# Fitting a minibinder to a 2OG-Fe(II) oxygenase

The surface covered here is a largely hydrophobic stretch of strands, loops and helix on a 2OG-Fe(II) oxygenase from Pseudomonadota, whose sequence may represent just one domain. A 69-residue minibinder lies across it with four strands and a helix. Every structure and every verdict on binding comes from a computed prediction of the interface, not from measurement.

Target: MPRADGGAPLSLDAERLAQADDDLLNLVVMNLFRPGTINLQKYFADSGAYPYWHCELHPSPEDQGESLHRVVLWTIYLNDKFREGETEFLYQRRKIVPKTGSLLIAPTAFTHTHRGNMPKGGDKYIATSWVLFRRRAAAG

Starting binder: REIISARASLRFFLFGRRFRITIEFSYEDDEDSLRSAFGAEDLPLSDARARIIIEIDDRVRREFSFRFR

Modelled complex:
């Protein structure tokens, strides 16, 4: 049913957003995304690793569905005085060699399954976080 | 003392629009300070700053800025 003003029904679907003017887009972007908590991580030389293939976007009973809202992963390498310690992407067939001050940004889904290889001869330090979709408000 | 700065972007389509997410990060400290900071998951990085910039069609823009203390 059209609204009384002759406009289309209000909806936040893809077709409507593709046609939105800048004012509506501003409102949408301010309500679509939120930053995640930034985590500092240390991997001990010659022992620390995240050796399991994983992605960031997955169901988890422990976080009330938060991990299902992860859109983007980003990681900055805070040091590089070590060998190896790459961030490895399975399907892209890439090993990202850590370099101090370099920043990795990647999608979070299983297409970008990755792992953290063991650093050799020095500890590895990173800062990492996400950009998430905002959760829809419950009935309110 | 070392200054770390970095910038990277990811582009994607969503809702028929071109989005770009840009991360800008800067940090001014050394490795020994990093070692002393580890041990708490949310321990702030002194003098670290991050900006997350989200753009649609190179026109509409939203920024989030963080200081770690």
């Amino acid at each position: 049913m059209p609204r009384a003003d002759g406009g289309a029904p209000l909806s936040l679907d893809a077709e409507r957003l593709a046609q939105a003017d800048d004012d509506l887009l501003n409102l949408v972007v301010m309500n679509l995304f939120r930053p995640g908590t930034i985590n500092l991580q240390k991997y001990f030389a010659d022992s620390g690793a995240y050796p399991y293939w994983h992605c960031e976007l997955h169901p988890s009973p422990e976080d009330q569905g938060e991990s299902l809202h992860r859109v983007v992963l980003w990681t900055i390498y805070l040091n590089d005085k070590f060998r190896e310690g790459e961030t490895e992407f399975l399907y892209q067939r890439r090993k990202i060699v850590p370099k101090t001050g370099s920043l990795l940004i990647a999608p979070t889904a299983f297409t970008h399954t990755h792992r953290g290889n063991m650093p050799k001869g020095g500890d590895k330090y990173i800062a990492t976080s996400w950009v998430l979709f905002r959760r829809r408000a419950a009935a309110g | 003392r070392e200054i770390i700065s970095a910038r990277a972007s990811l582009r994607f389509f969503l809702f028929g629009r071109r989005f770009r997410i840009t991360i800008e990060f800067s940090y001014e400290d050394d490795e020994d300070s990093l070692r002393s900071a580890f041990g708490a998951e949310d321990l702030p990085l002194s003098d670290a700053r991050a900006r997350i910039i989200i753009e649609i069609d190179d026109r509409v823009r939203r920024e989030f800025s963080f200081r770690f203390r």

Each variant is made from the running best, initially the starting binder, and compared with it. All replacements are in the binder.

## The central sheet and its borders

What happens with F to R at position 25, in the second strand?

Result: The replacement is predicted to be severely damaging and is discarded. The binder's F25 rests against target W74, I76 and L78, whereas the arginine variant cannot be placed on the target with confidence. A charged group is probably a poor substitute for a ring in such nonpolar surroundings.

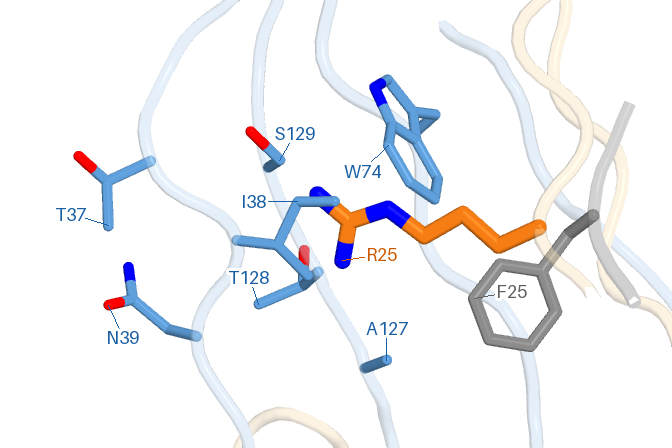
F to R at position 25, with the variant overlaid on the earlier pose near target I38, W74 and A127; in close-ups the old side chain is gray, the new one orange and the target's residues blue. Throughout, dashed lines are the polar contacts of just the one model drawn; the text follows the consensus of the predictions, so the two can differ.

How does the binder fare with R to K at position 59, in the fourth strand, and F to Y at position 68, in the terminal loop?

Result: This pair is predicted to be advantageous and becomes the running best. Lysine preserves the salt bridge to target D22, while the ring at binder position 68 moves from target I38 to L40. The binder's R61 also gains a salt bridge to D22 and contact with target L25. Added charge pairing may help, but neither replacement can be credited alone.

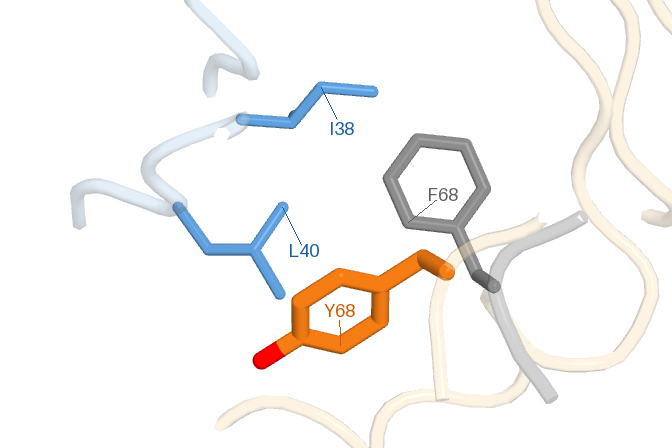
F to Y at position 68, with target I38 and L40.

## Around the target's helical patch

What follows from S to R at position 5, in the first strand, with F to L at position 15, in a loop?

Result: The combination is predicted to be tolerated, with no real change, so the running best stays. Binder position 5 only grazes target G101 with either side chain. At position 15, leucine trades contacts with target A14 and L17 for V29 and L32. The binder's R17 loses backbone hydrogen bonds to target L17 and A18, while its F12 gains target F33. Gains and losses may roughly cancel.

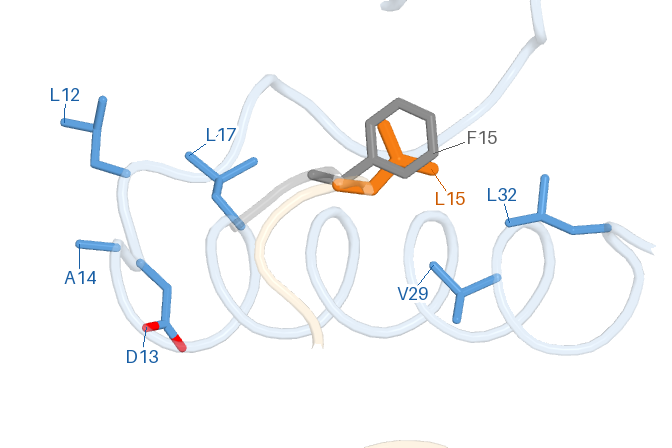
F to L at position 15, with target A14, L17, V29 and L32.

What about A to L at position 37, in the helix, and I to L at position 56, in the third strand?

Result: Together they are predicted to be advantageous, and both enter the running best. The binder's A37 has no consistent partner, but the longer leucine reaches target L40. Binder position 56 lies against target L25 and V29 before and after, and binder F12 picks up target F33. The new hydrophobic contact at position 37 is a plausible cause, though it is not tested by itself.

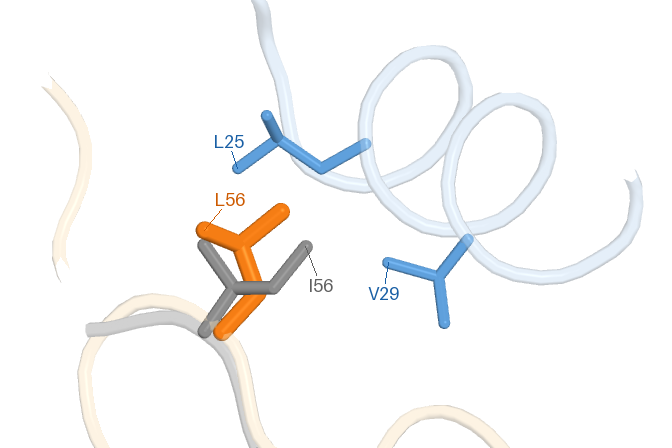
I to L at position 56, with target L25 and V29.

How does F to L at position 15 work alongside F to I at position 64, in the fourth strand?

Result: The prediction is that the pair is damaging, and it is dropped. The binder's loop residue keeps target L17 but exchanges L32 for A14, and its I64 still touches target P35. Farther off, binder Y27 loses its packing against target I76 and L78 and its hydrogen bond to the L78 backbone. Since leucine at position 15 was tolerated in another pairing, suspicion leans toward position 64.

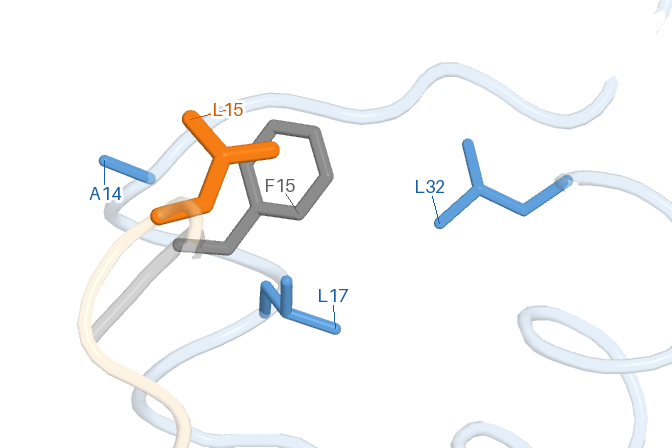
F to L at position 15, with target A14, L17 and L32.

## The binder's second and fourth strands

What is the effect of Y to H at position 27, in the second strand, with K to M at position 59?

Result: These replacements are predicted to be damaging and are left behind. The binder's Y27 lies against target I76 and L78 and hydrogen-bonds to the backbone of L78 and G101. The smaller histidine holds no lasting contact. Uncharged methionine also gives up the salt bridge to target D22, so either loss could matter.

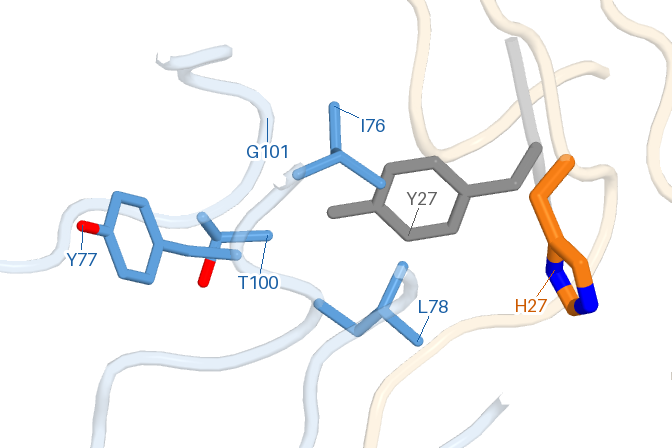
Y to H at position 27, with target I76, L78 and G101.

What does F to I at position 64 do alone?

Result: By itself it is predicted to be damaging, and phenylalanine stays. Both side chains touch target P35, and the variant even adds contacts through binder I21 and R62, so the contacts do not explain the decline. Aromatic rings often stack well against proline, which a branched isoleucine may imitate poorly. This replacement could also account for the decline when it was paired with leucine at position 15.

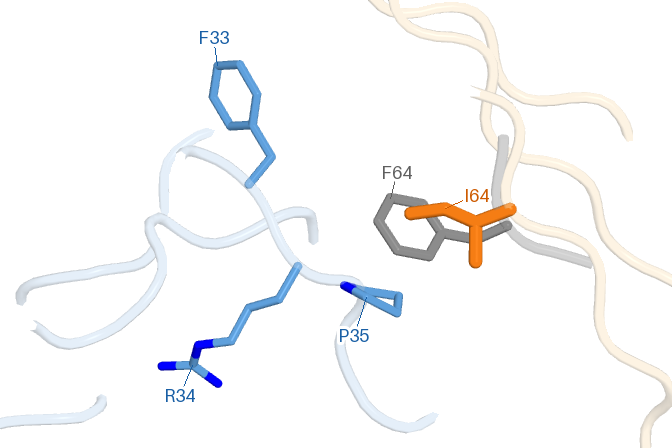
F to I at position 64, with target F33, R34 and P35.

And R to P at position 61, also in the fourth strand?

Result: Proline is predicted to be damaging here and is not kept. The binder's R61 forms a salt bridge with target D22, hydrogen-bonds to N26 and lies along L25 and V29. Proline maintains none of this. It also lacks a backbone NH and may disturb the strand, so the cost need not come from the lost contacts alone.

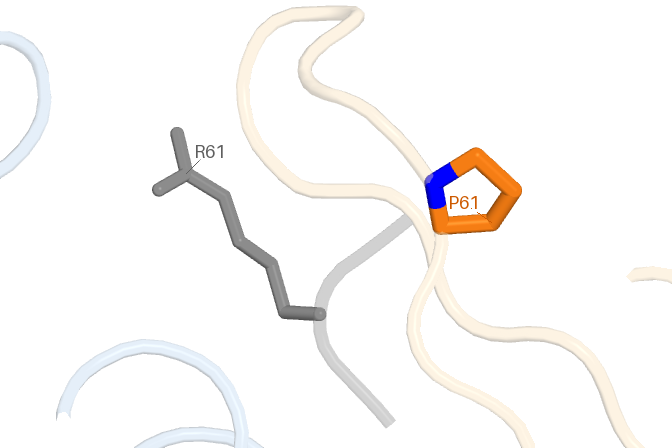
R to P at position 61, with the old binder overlaid on the new pose and no target residue near enough to draw.

## The target's strands and the binder's helix

What comes of A to D at position 6, in the first strand, with I to F at position 23, in the second?

Result: The variant is predicted to be severely damaging and is set aside. Aspartate keeps target L103, hydrogen-bonds to its backbone and adds S102. Phenylalanine keeps target W74 and L103 and adds I76. However, binder F25 loses target W74, and binder Y27 loses target I76. The larger ring may crowd its neighbors, or the acid may be costly to bury beside leucine. Extra contacts at the replaced positions do not guarantee a better fit.

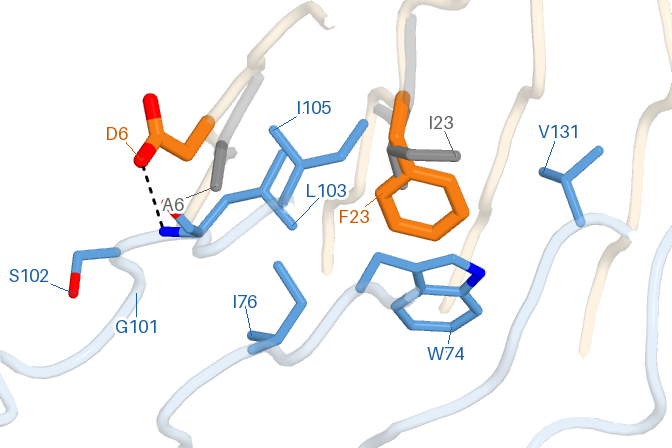
I to F at position 23 and A to D at position 6, with target W74, I76, S102 and L103.

How do Y to E at position 27 and L to A at position 37 compare with the running best?

Result: They are predicted to be damaging, and neither is retained. Glutamate loses the tyrosine's packing and hydrogen bonds around target I76, L78 and G101. Alanine no longer reaches target L40, and binder F38 loses target Q41. Both replacements remove hydrophobic surface, but their shares of the cost cannot be separated.

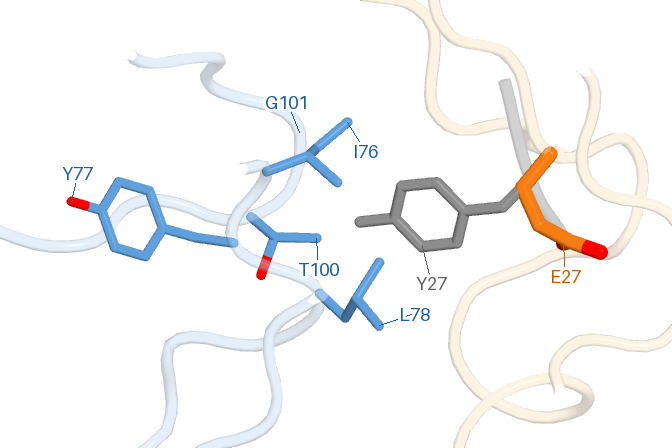
Y to E at position 27, with target I76, L78 and G101.

What happens when Y to F at position 27 accompanies F to Q at position 38, in the helix?

Result: This combination is predicted to be damaging, leaving the running best unchanged. Without the hydroxyl, binder position 27 keeps target L78 but loses I76 and its hydrogen bonds. The binder's F38 sits among target L40, Q41, L78 and Y125, whereas polar glutamine merely brushes target F44. Either the missing hydroxyl or the missing ring could be responsible.

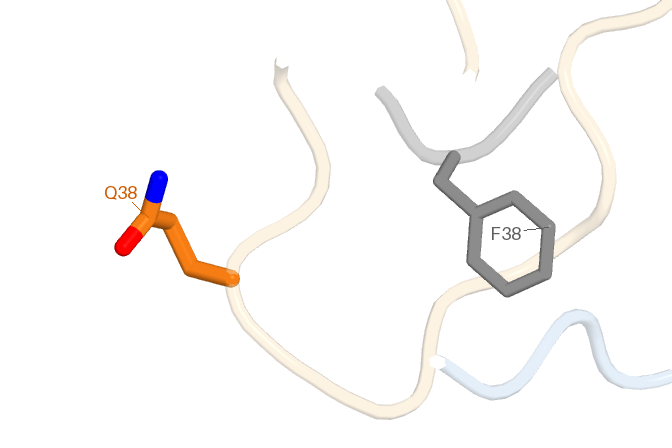
F to Q at position 38, with the old binder overlaid on the new pose and no target residue near enough to draw.

What of R to H at position 17, in the second strand, with F to Y at position 38?

Result: Damaging is the predicted verdict, and the pair is dropped. Histidine retains the hydrogen bond to the target's L17 backbone and contact with L25, but stops packing against L17. Tyrosine leaves the phenylalanine's packing site, touching target N79 and making a backbone hydrogen bond with Y125. Binder Y27 also loses target I76 and its bond to L78. The added hydroxyl may suit that site poorly, although the histidine could contribute.

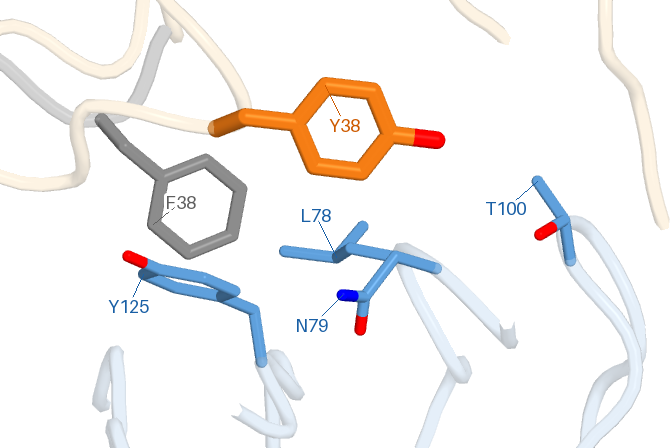
F to Y at position 38, with the old binder overlaid on the new pose near target L78, N79 and Y125.

## The binder's loops

How does Y to V at position 68 fare?

Result: Valine is predicted to be advantageous and joins the running best. In this comparison the tyrosine touches target I38, while valine touches both I38 and L40. With no other replacement involved, the gain belongs to this position. A compact hydrophobic side chain seems to settle against both aliphatic partners more readily than a ring.

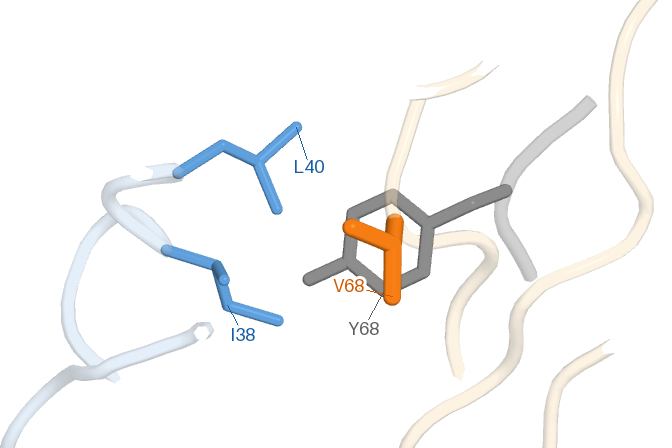
Y to V at position 68, with target I38 and L40.

What follows from F to M at position 15 and D to V at position 29, both in loops?

Result: The two are predicted to be damaging and are not carried forward. Methionine keeps target L32 but loses A14 and L17. The binder's D29 only skims target L78 and T100, and valine finds no regular partner. The binder also shifts, losing hydrogen bonds from its R17 and Y27 to the target's L17 and L78, respectively. The cost may therefore be spread across the interface.

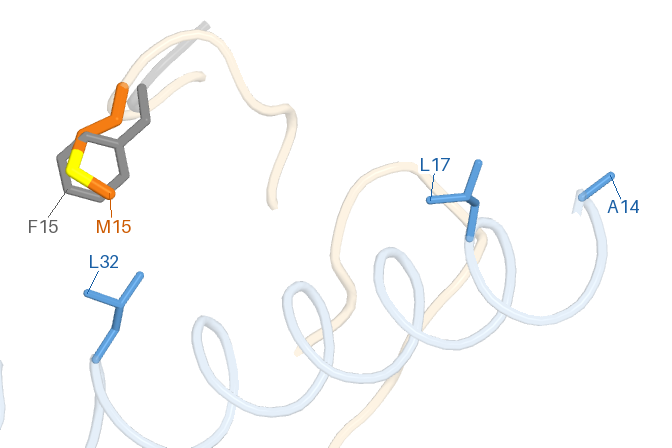
F to M at position 15, with target A14, L17 and L32.

## Around target W74 and I76

What is the effect of F to H at position 25 with L to V at position 37?

Result: This variant is predicted to be severely damaging, so the running best stands. Histidine keeps target I76 but leaves W74 and A127 for L103 and G101, hydrogen-bonding to the latter's backbone. The shorter valine scarcely reaches target L40. Binder V68 also loses L40, and binder Y27 loses target I76. The new hydrogen bond apparently cannot offset the disrupted hydrophobic packing.

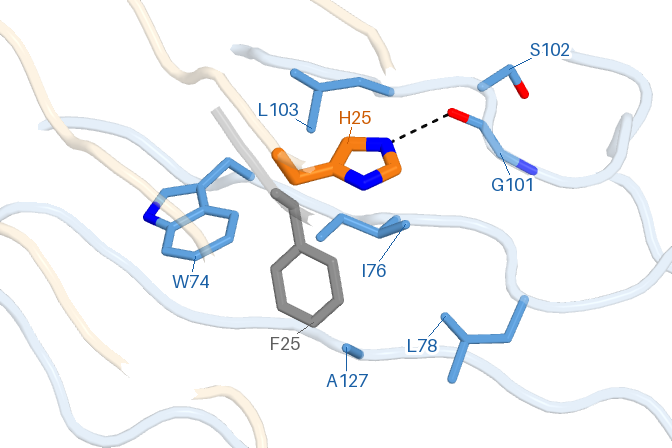
F to H at position 25, with target W74, I76, G101, L103 and A127.

What about F to K at position 19, in the second strand, with F to W at position 25?

Result: Severely damaging is the prediction, and neither replacement is kept. Lysine abandons target L32 and F33 for a salt bridge to D22, a hydrogen bond to N26 and contact with L25. Tryptophan keeps target I76 and gains L103 but loses W74 and A127. The binder shifts, its L14 losing target F133 and its I21 losing target V131. A misplaced charge, an oversized ring or both may be responsible.

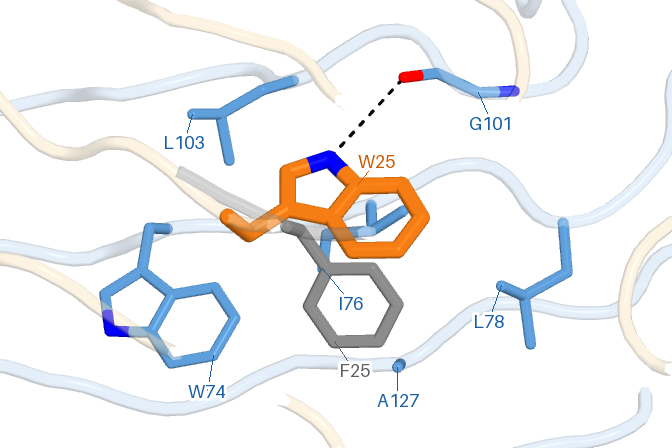
F to W at position 25, with target W74, I76, L103 and A127.

## What this target wants

The overall best carries A to L at position 37, I to L at position 56, R to K at position 59 and F to V, by way of Y, at position 68. It is predicted to bind far better than the starting design, with a confidently modelled interface.

Final binder: REIISARASLRFFLFGRRFRITIEFSYEDDEDSLRSLFGAEDLPLSDARARIIIELDDKVRREFSFRVR

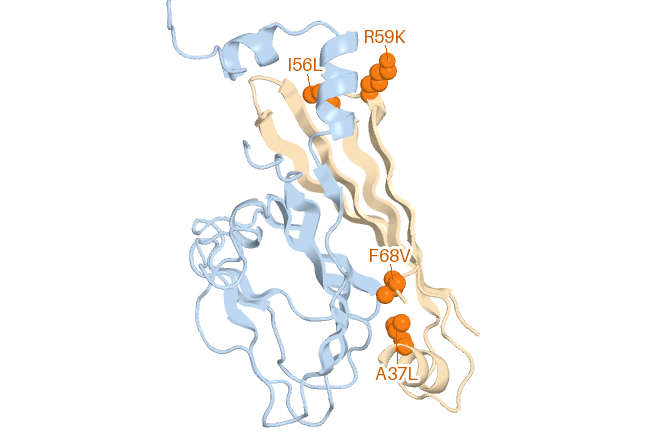
The whole final complex, with the target pale blue, the binder pale orange and side chains that differ from the start as orange spheres.

The predictions favor a closely fitted hydrophobic center: binder F25 against target W74, I76 and A127, accompanied by binder A6 and I23 on target L103 and binder F19 on target L32 and F33. Every variant that replaces the binder's F25 fares much worse, though only arginine is tested alone. Nearby, the predictions favor binder Y27, whose ring and hydroxyl suit the site at target I76, L78 and G101, and binder F38 among target L40, L78 and Y125. That evidence comes from paired replacements.

Toward the edges, they favor leucine at binder position 37 and compact valine at 68 near target L40, an aromatic ring at binder position 64 on target P35, and positive side chains at binder positions 59 and 61 beside target D22. They disfavor proline at binder position 61, charge or extra bulk in the hydrophobic center, and new polar contacts gained at the expense of established packing.